The starting design was a 119-residue nanobody lying across a helix and a neighboring strand of its target, the RRM domain of the Drosophila melanogaster nucleoporin Nup35. All structures and binding effects were computed, not measured.

Target sequence: RLSDFWVTIFGFPPGAGSMVLQHFTVCGTIVDVVHAPQNGNWMYVRYSSRIESDKALNYNEKIIAGNVMVGVSRCTDRSVID

Starting nanobody: QVQLQESGGGLVQAGGSLRLSCAASGSTSGIYQVGWYRQAPGKEREFVAAINTDGLTSYRDSVKGRFTISRDNAKNTVYLQMNSLKPEDTAVYYCAALYVRGRRMRNYWGQGTQVTVSS

Modelled complex:
């Protein structure tokens, strides 16, 4: 299902969103991104397949760019998935 | 509406080099990231390299040190320099532009260019 292709990436500080998105490009083909309003610390990312989103999930609680810890979970926001 | 045109593909012997170009035209100011992806017959499309508007780059591990992505903003063109080519690099290479509309980004794809590396 398409719901399995979406992840929520969160916990990064303000201003890190572009670096975080660039990092997660290595996991697969990104086909859709939804940014949080008002420079929030989360984004939703849809990959083209579950295999790719599973790769993204492996980064949960990992540190990227030397000093930015991120959370990654399955996206549960029905307004995005549906 | 943004349009992407790949060029620079071809046949090359292993160990050789090619430079791919992705020229963007139309409404190019909304482009956030340009990436290269590749697809070999019977395989899934896979990420190769990407560069964003901040100049940050990302590479697939298997191409790091061999491939270099770069951008010429004056020409609205992104290049992929591919050195030390191997037969496993054989694929159709696609460029894709991650285009910003508000708080959403969507990919727009080029038509692809064939790269064939002979042993």

Numbering runs sequentially along each chain, without an antibody scheme. The binder's CDR1 and CDR2 loops met the target helix at Ser18, Met19, Leu21, Gln22 and Thr25, while framework Phe47 covered target Thr25 and Val26. CDR3 followed the strand, pairing its backbone with target Val33 and His35 and forming a salt bridge from Arg104 to target Asp32. Each variant was compared with its parent, the best design so far.

Variant S58D/V100R had lower predicted affinity than the parent. In CDR2, Ser58 had hydrogen-bonded to the backbone and side chain of target Gln22, whereas Val100 in CDR3 had no stable partner. Losing the serine hydroxyl may have mattered, but the variant could not be placed reliably and was dropped.

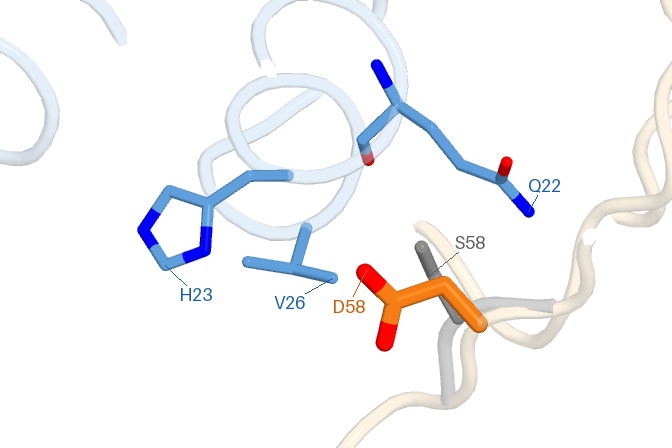
S58D near target Gln22, His23 and Val26, with the old side chain gray, the new one orange and target residues blue. Here and below, any dashes link polar atoms that lie close in one sampled model; the text follows the consensus of the predictions, so the two can differ.

With Y32R/Q33N/L56Y/R103W, the binder was expected to bind less tightly. The edits touched all three loops, where Tyr32, Gln33 and Leu56 had engaged the target helix and Arg103 had held target His35 and Pro37. No dependable binding geometry emerged, and no single edit could be blamed.

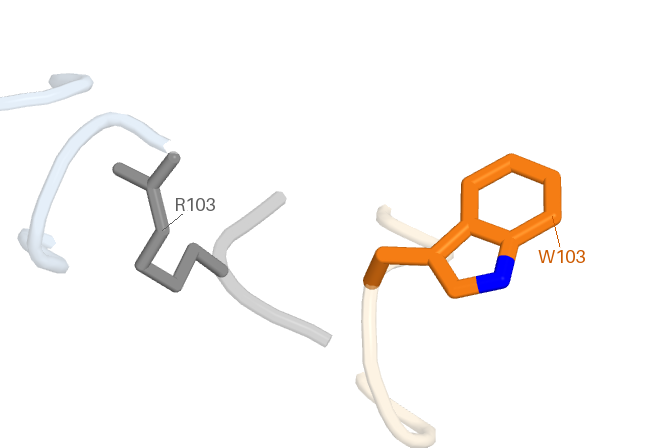
R103W, with the old binder superimposed on the new pose and no target residue near enough to draw.

M105E, when placed in the parent, shifted predicted binding unfavorably. Met105 in CDR3 had rested against target Val33 and His35. A carboxylate is costly to bury without polar partners, which may have hurt in this setting, although the new contacts were uncertain.

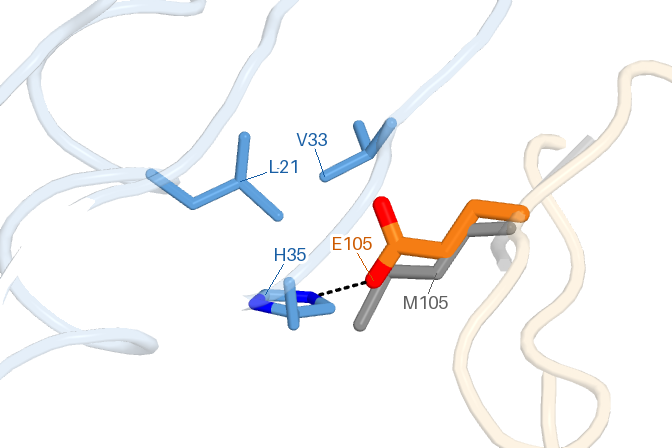
M105E beside target Leu21, Val33 and His35.

Variant R106L was similar to the parent in predicted affinity and was not kept. Arg106 in CDR3 had only grazed target Val31 and Asp32, suggesting that its charge contributed little. The leucine's placement was unreliable.

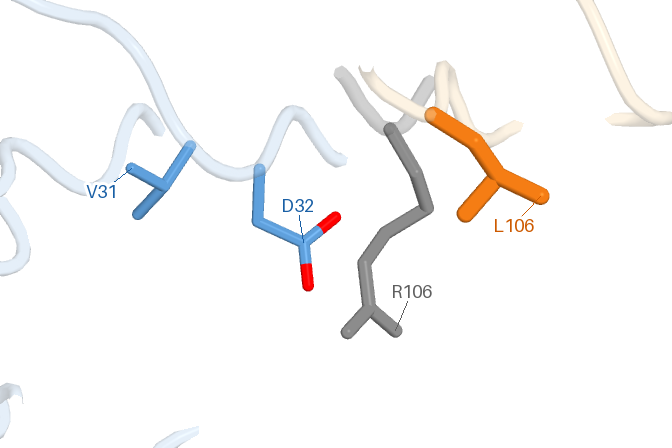
R106L beside target Val31 and Asp32.

With Y32E/Q33Y/D54T/R104I, weaker binding was expected. The edits replaced side chains that had packed against target Ser18 and Leu21, hydrogen-bonded to Thr25 and Ser18, and paired with Asp32. Isoleucine cannot form that salt bridge, but without a trustworthy pose this remained only one possible cause.

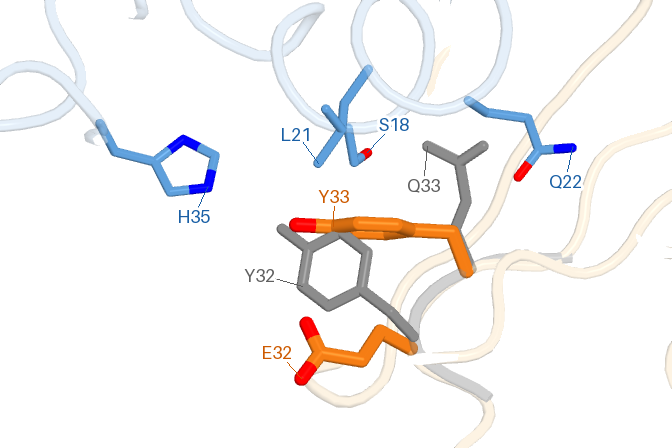
Q33Y and Y32E near target Ser18, Leu21, Gln22 and His35, with the old binder superimposed on the new pose.

Y32S/S58D/V100R/M105E shifted predicted binding very favorably and became the parent. In CDR3, Glu105 preserved methionine's backbone pairing and packing while adding a hydrogen bond to target His35, against which Arg100 now lay. Binder Ser32 gave up tyrosine's helix contacts, and Asp58 only brushed the helix. Three of these edits had appeared in losing variants. Removing the bulky tyrosine may have let them settle, or the new charges may have complemented one another, but Y32S was never tested alone.

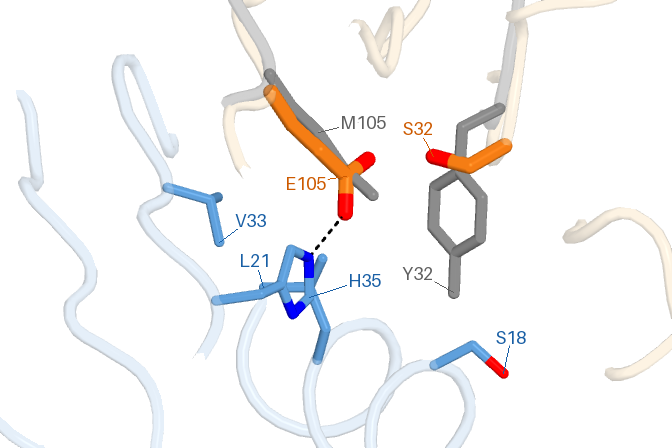
M105E and Y32S with target Ser18, Leu21, Val33 and His35.

Variant D58G/R100T/E105A/N107L had lower predicted affinity than this parent. Binder Ala105 kept the backbone bond to target Val33 but lost the side-chain contacts, and Thr100 no longer reached target His35. Gly58 remained marginal, while Leu107 traded a bond to target Ile30 for contacts with Val31. The looser hold on His35 plausibly contributed.

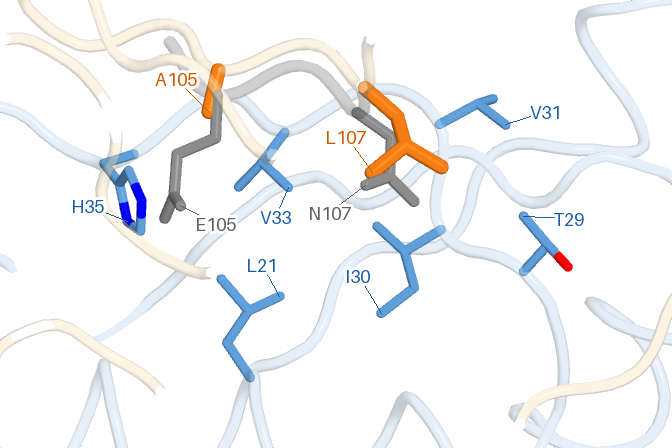
E105A and N107L near target Ile30, Val31, Val33 and His35.

With N107P, the binder was expected to bind slightly less tightly. In CDR3, asparagine's hydrogen bond to the backbone of target Ile30 gave way to proline packing against Ile30 and Val31. The pose moved, taking binder Phe47 from target Thr25 and Val26 to Gln22, and the new packing apparently fell just short of repaying the losses.

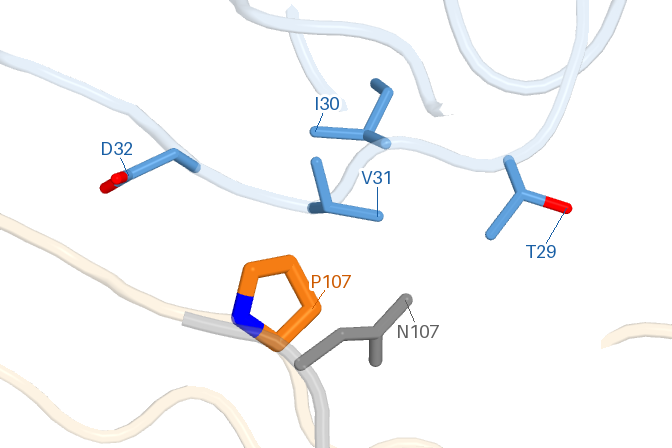
N107P beside target Thr29, Ile30, Val31 and Asp32.

R100Q, when placed in the parent, left predicted binding about where it was and was not retained. Glutamine made only glancing contact with target His35, so arginine's packing there, and its charge, seemed dispensable in this parent.

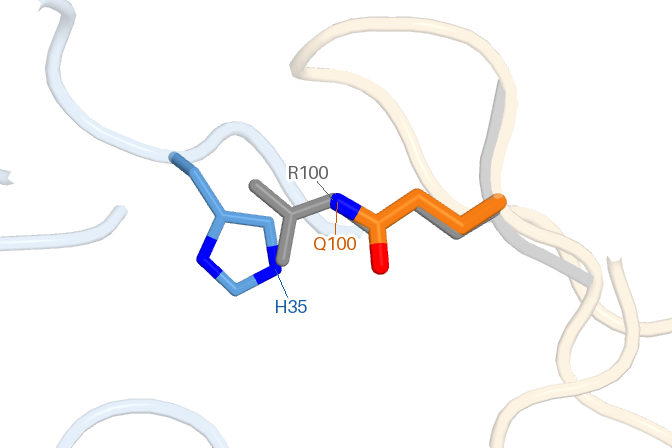
R100Q beside target His35.

Variant Q33S had much higher predicted affinity and became the parent. Gln33 in CDR1 had leaned on target Gln22 and hydrogen-bonded to Thr25, whereas serine bonded directly to Gln22. The pose shifted, and framework Tyr37 took over from Phe47 on target Thr25 and Val26 while bonding to the Gln22 backbone. The shorter side chain probably allowed the helix to seat better against the framework.

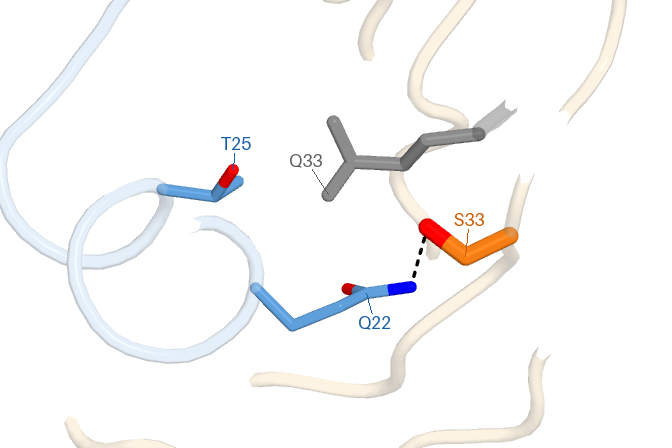
Q33S with target Gln22 and Thr25.

With N52D/T57I, slightly tighter binding was expected, and both CDR2 edits were carried forward. Before and after, these positions merely skimmed target Ser18 and Met19, so their own contacts did not explain the gain. Elsewhere, binder Leu56, Ala96 and Asn107 gained contacts with the helix, while Arg100 and Arg104 lost packing on the strand.

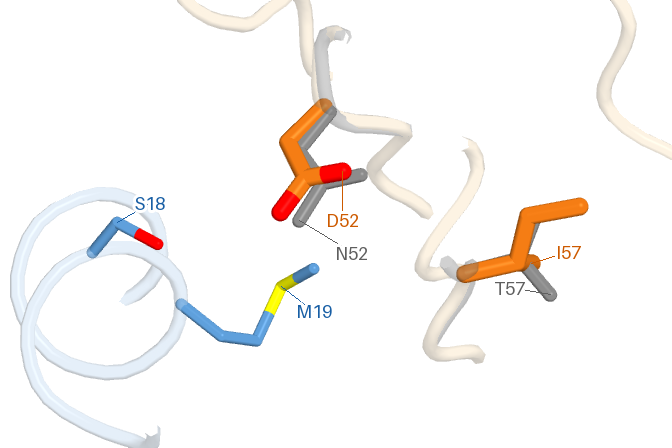
N52D and T57I near target Ser18 and Met19.

D54G left modelled binding essentially unchanged and was set aside. Asp54 in CDR2 had already lost its original bond to target Ser18, and glycine found no lasting partner either. Hydrogen bonds elsewhere rearranged without evident benefit.

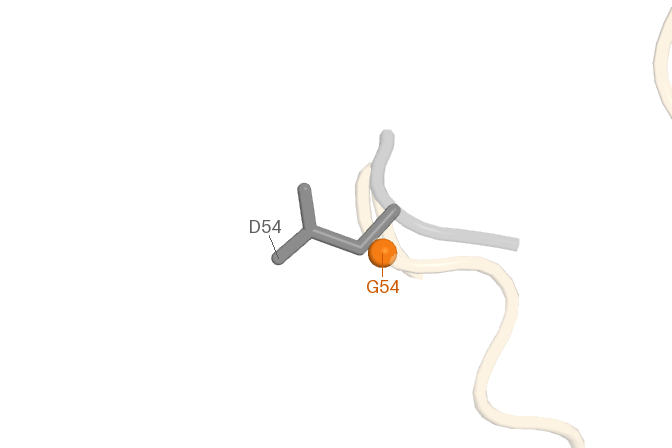
D54G, with no target residue near enough to draw.

Variant N107P, made in the current parent, had higher predicted affinity and was adopted. Binder Asn107 had by now bonded to target Thr25 and the backbone of Gly28 and Ile30, whereas proline simply packed against Ile30. However, binder Ser32 and Ser33 both gained hydrogen bonds to target Ser18, and the Ser33 backbone bonded to Gln22. Proline restricts backbone motion, which may have suited this pose although it had been slightly unfavorable in the earlier one.

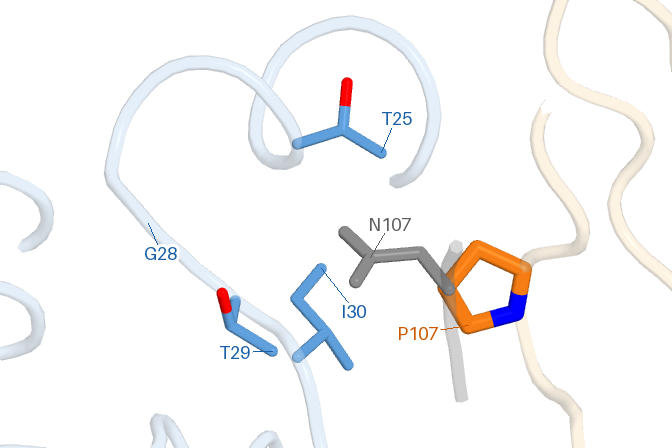
N107P with target Thr25, Gly28, Thr29 and Ile30.

With D52M, the binder was expected to bind about as tightly, and the parent stood. Methionine in CDR2 lay against target Ala16 and Met19, where aspartate had scarcely reached Gly15 and Met19. The added packing may have been offset by the cost of ordering a flexible side chain.

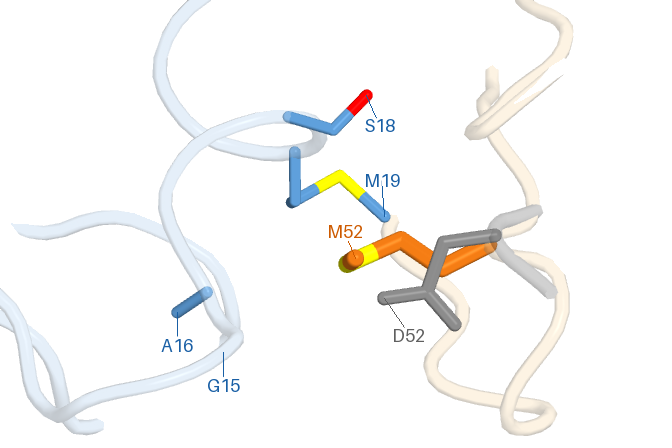
D52M near target Gly15, Ala16, Ser18 and Met19.

S33D/R100T/R104T/E105A, when placed in the parent, shifted predicted binding very unfavorably. It put a charge where binder Ser33 had bonded to target Ser18 and Gln22. It also removed Arg104, the partner of target Asp32, and the Glu105 carboxylate, which now linked target Ser18 and His35. Both helix and strand contacts probably suffered, though no reliable pose was found.

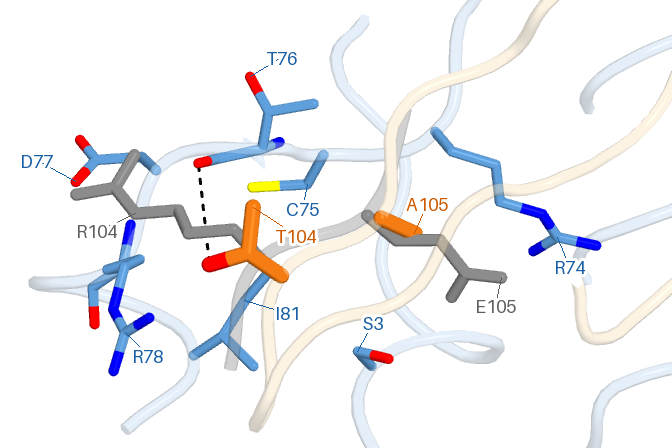
R104T and E105A near target Ser3, Arg74, Asp77 and Arg78, with the old binder superimposed on the new pose.

Variant S33T/A96V had lower predicted affinity. Binder Thr33 kept a hydrogen bond to target Gln22 but only packed against Ser18, while Val96 in CDR3 retained alanine's backbone bond to Gln22. Binder Asp58 and Trp109 lost their packing on target Met19 and Thr25, respectively. Both edits added branched bulk, and either may have crowded the helix.

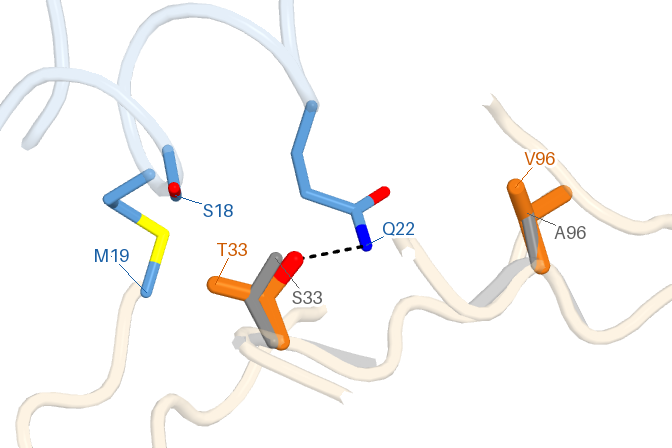
S33T and A96V with target Ser18, Met19 and Gln22.

With S33D/L56N/R100T/E105I, the binder was expected to bind far less tightly. Aspartate again replaced binder Ser33, polar asparagine replaced the leucine lying on target Met19, and isoleucine could not reproduce glutamate's bonds to target Ser18 and His35. The resulting complex was too uncertain to apportion the loss.

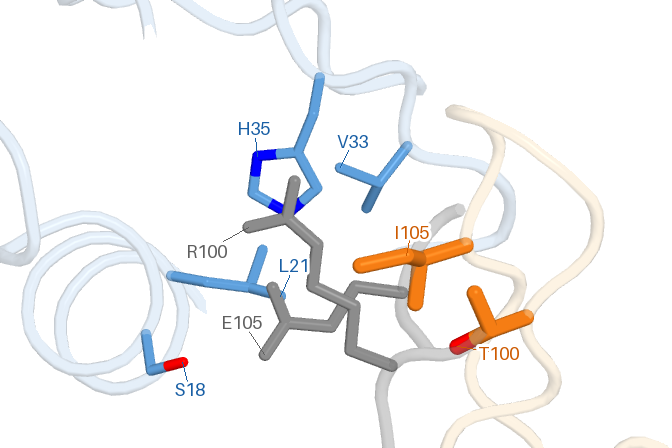
E105I and R100T near target Ser18, Leu21, Val33 and His35.

The best design overall carried Y32S/Q33S/N52D/T57I/S58D/V100R/M105E/N107P. It was predicted to bind far better than the starting nanobody, with a confidently modelled interface.

Final nanobody: QVQLQESGGGLVQAGGSLRLSCAASGSTSGISSVGWYRQAPGKEREFVAAIDTDGLIDYRDSVKGRFTISRDNAKNTVYLQMNSLKPEDTAVYYCAALYRRGRRERPYWGQGTQVTVSS

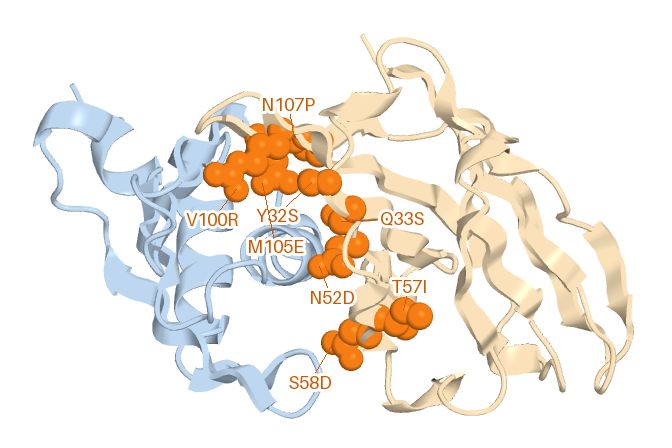
The final complex, with the target pale blue, the binder pale orange and side chains differing from the start as orange spheres.

The predictions favored a binder that gripped the target's helix and strand together. At the helix, they favored small hydroxyl side chains at binder positions 32 and 33, both bonding to target Ser18. Target Gln22 was the hub, held by binder Ser33, Tyr37 and the Ala96 backbone and flanked by Ala50 and Leu98. Binder Leu56 covered target Met19, and Asp58 bonded to target His23 and the Ala65 backbone.

Along the strand, the favored design paired the backbone of binder Arg103 with target His35, set positive Arg104 against target Asp32, and used the long, acidic Glu105 to span target His35 and Ser18. Proline at binder position 107 suited target Ile30 in the later pose, while single edits at positions 52, 54, 100 and 106 made little difference. The predictions disfavored variants that added bulk or charge around binder Ser33 or stripped the polar side chains from CDR3, although those edits came in groups. These preferences depended on context, since both Glu105 and Pro107 were unfavorable when first tried.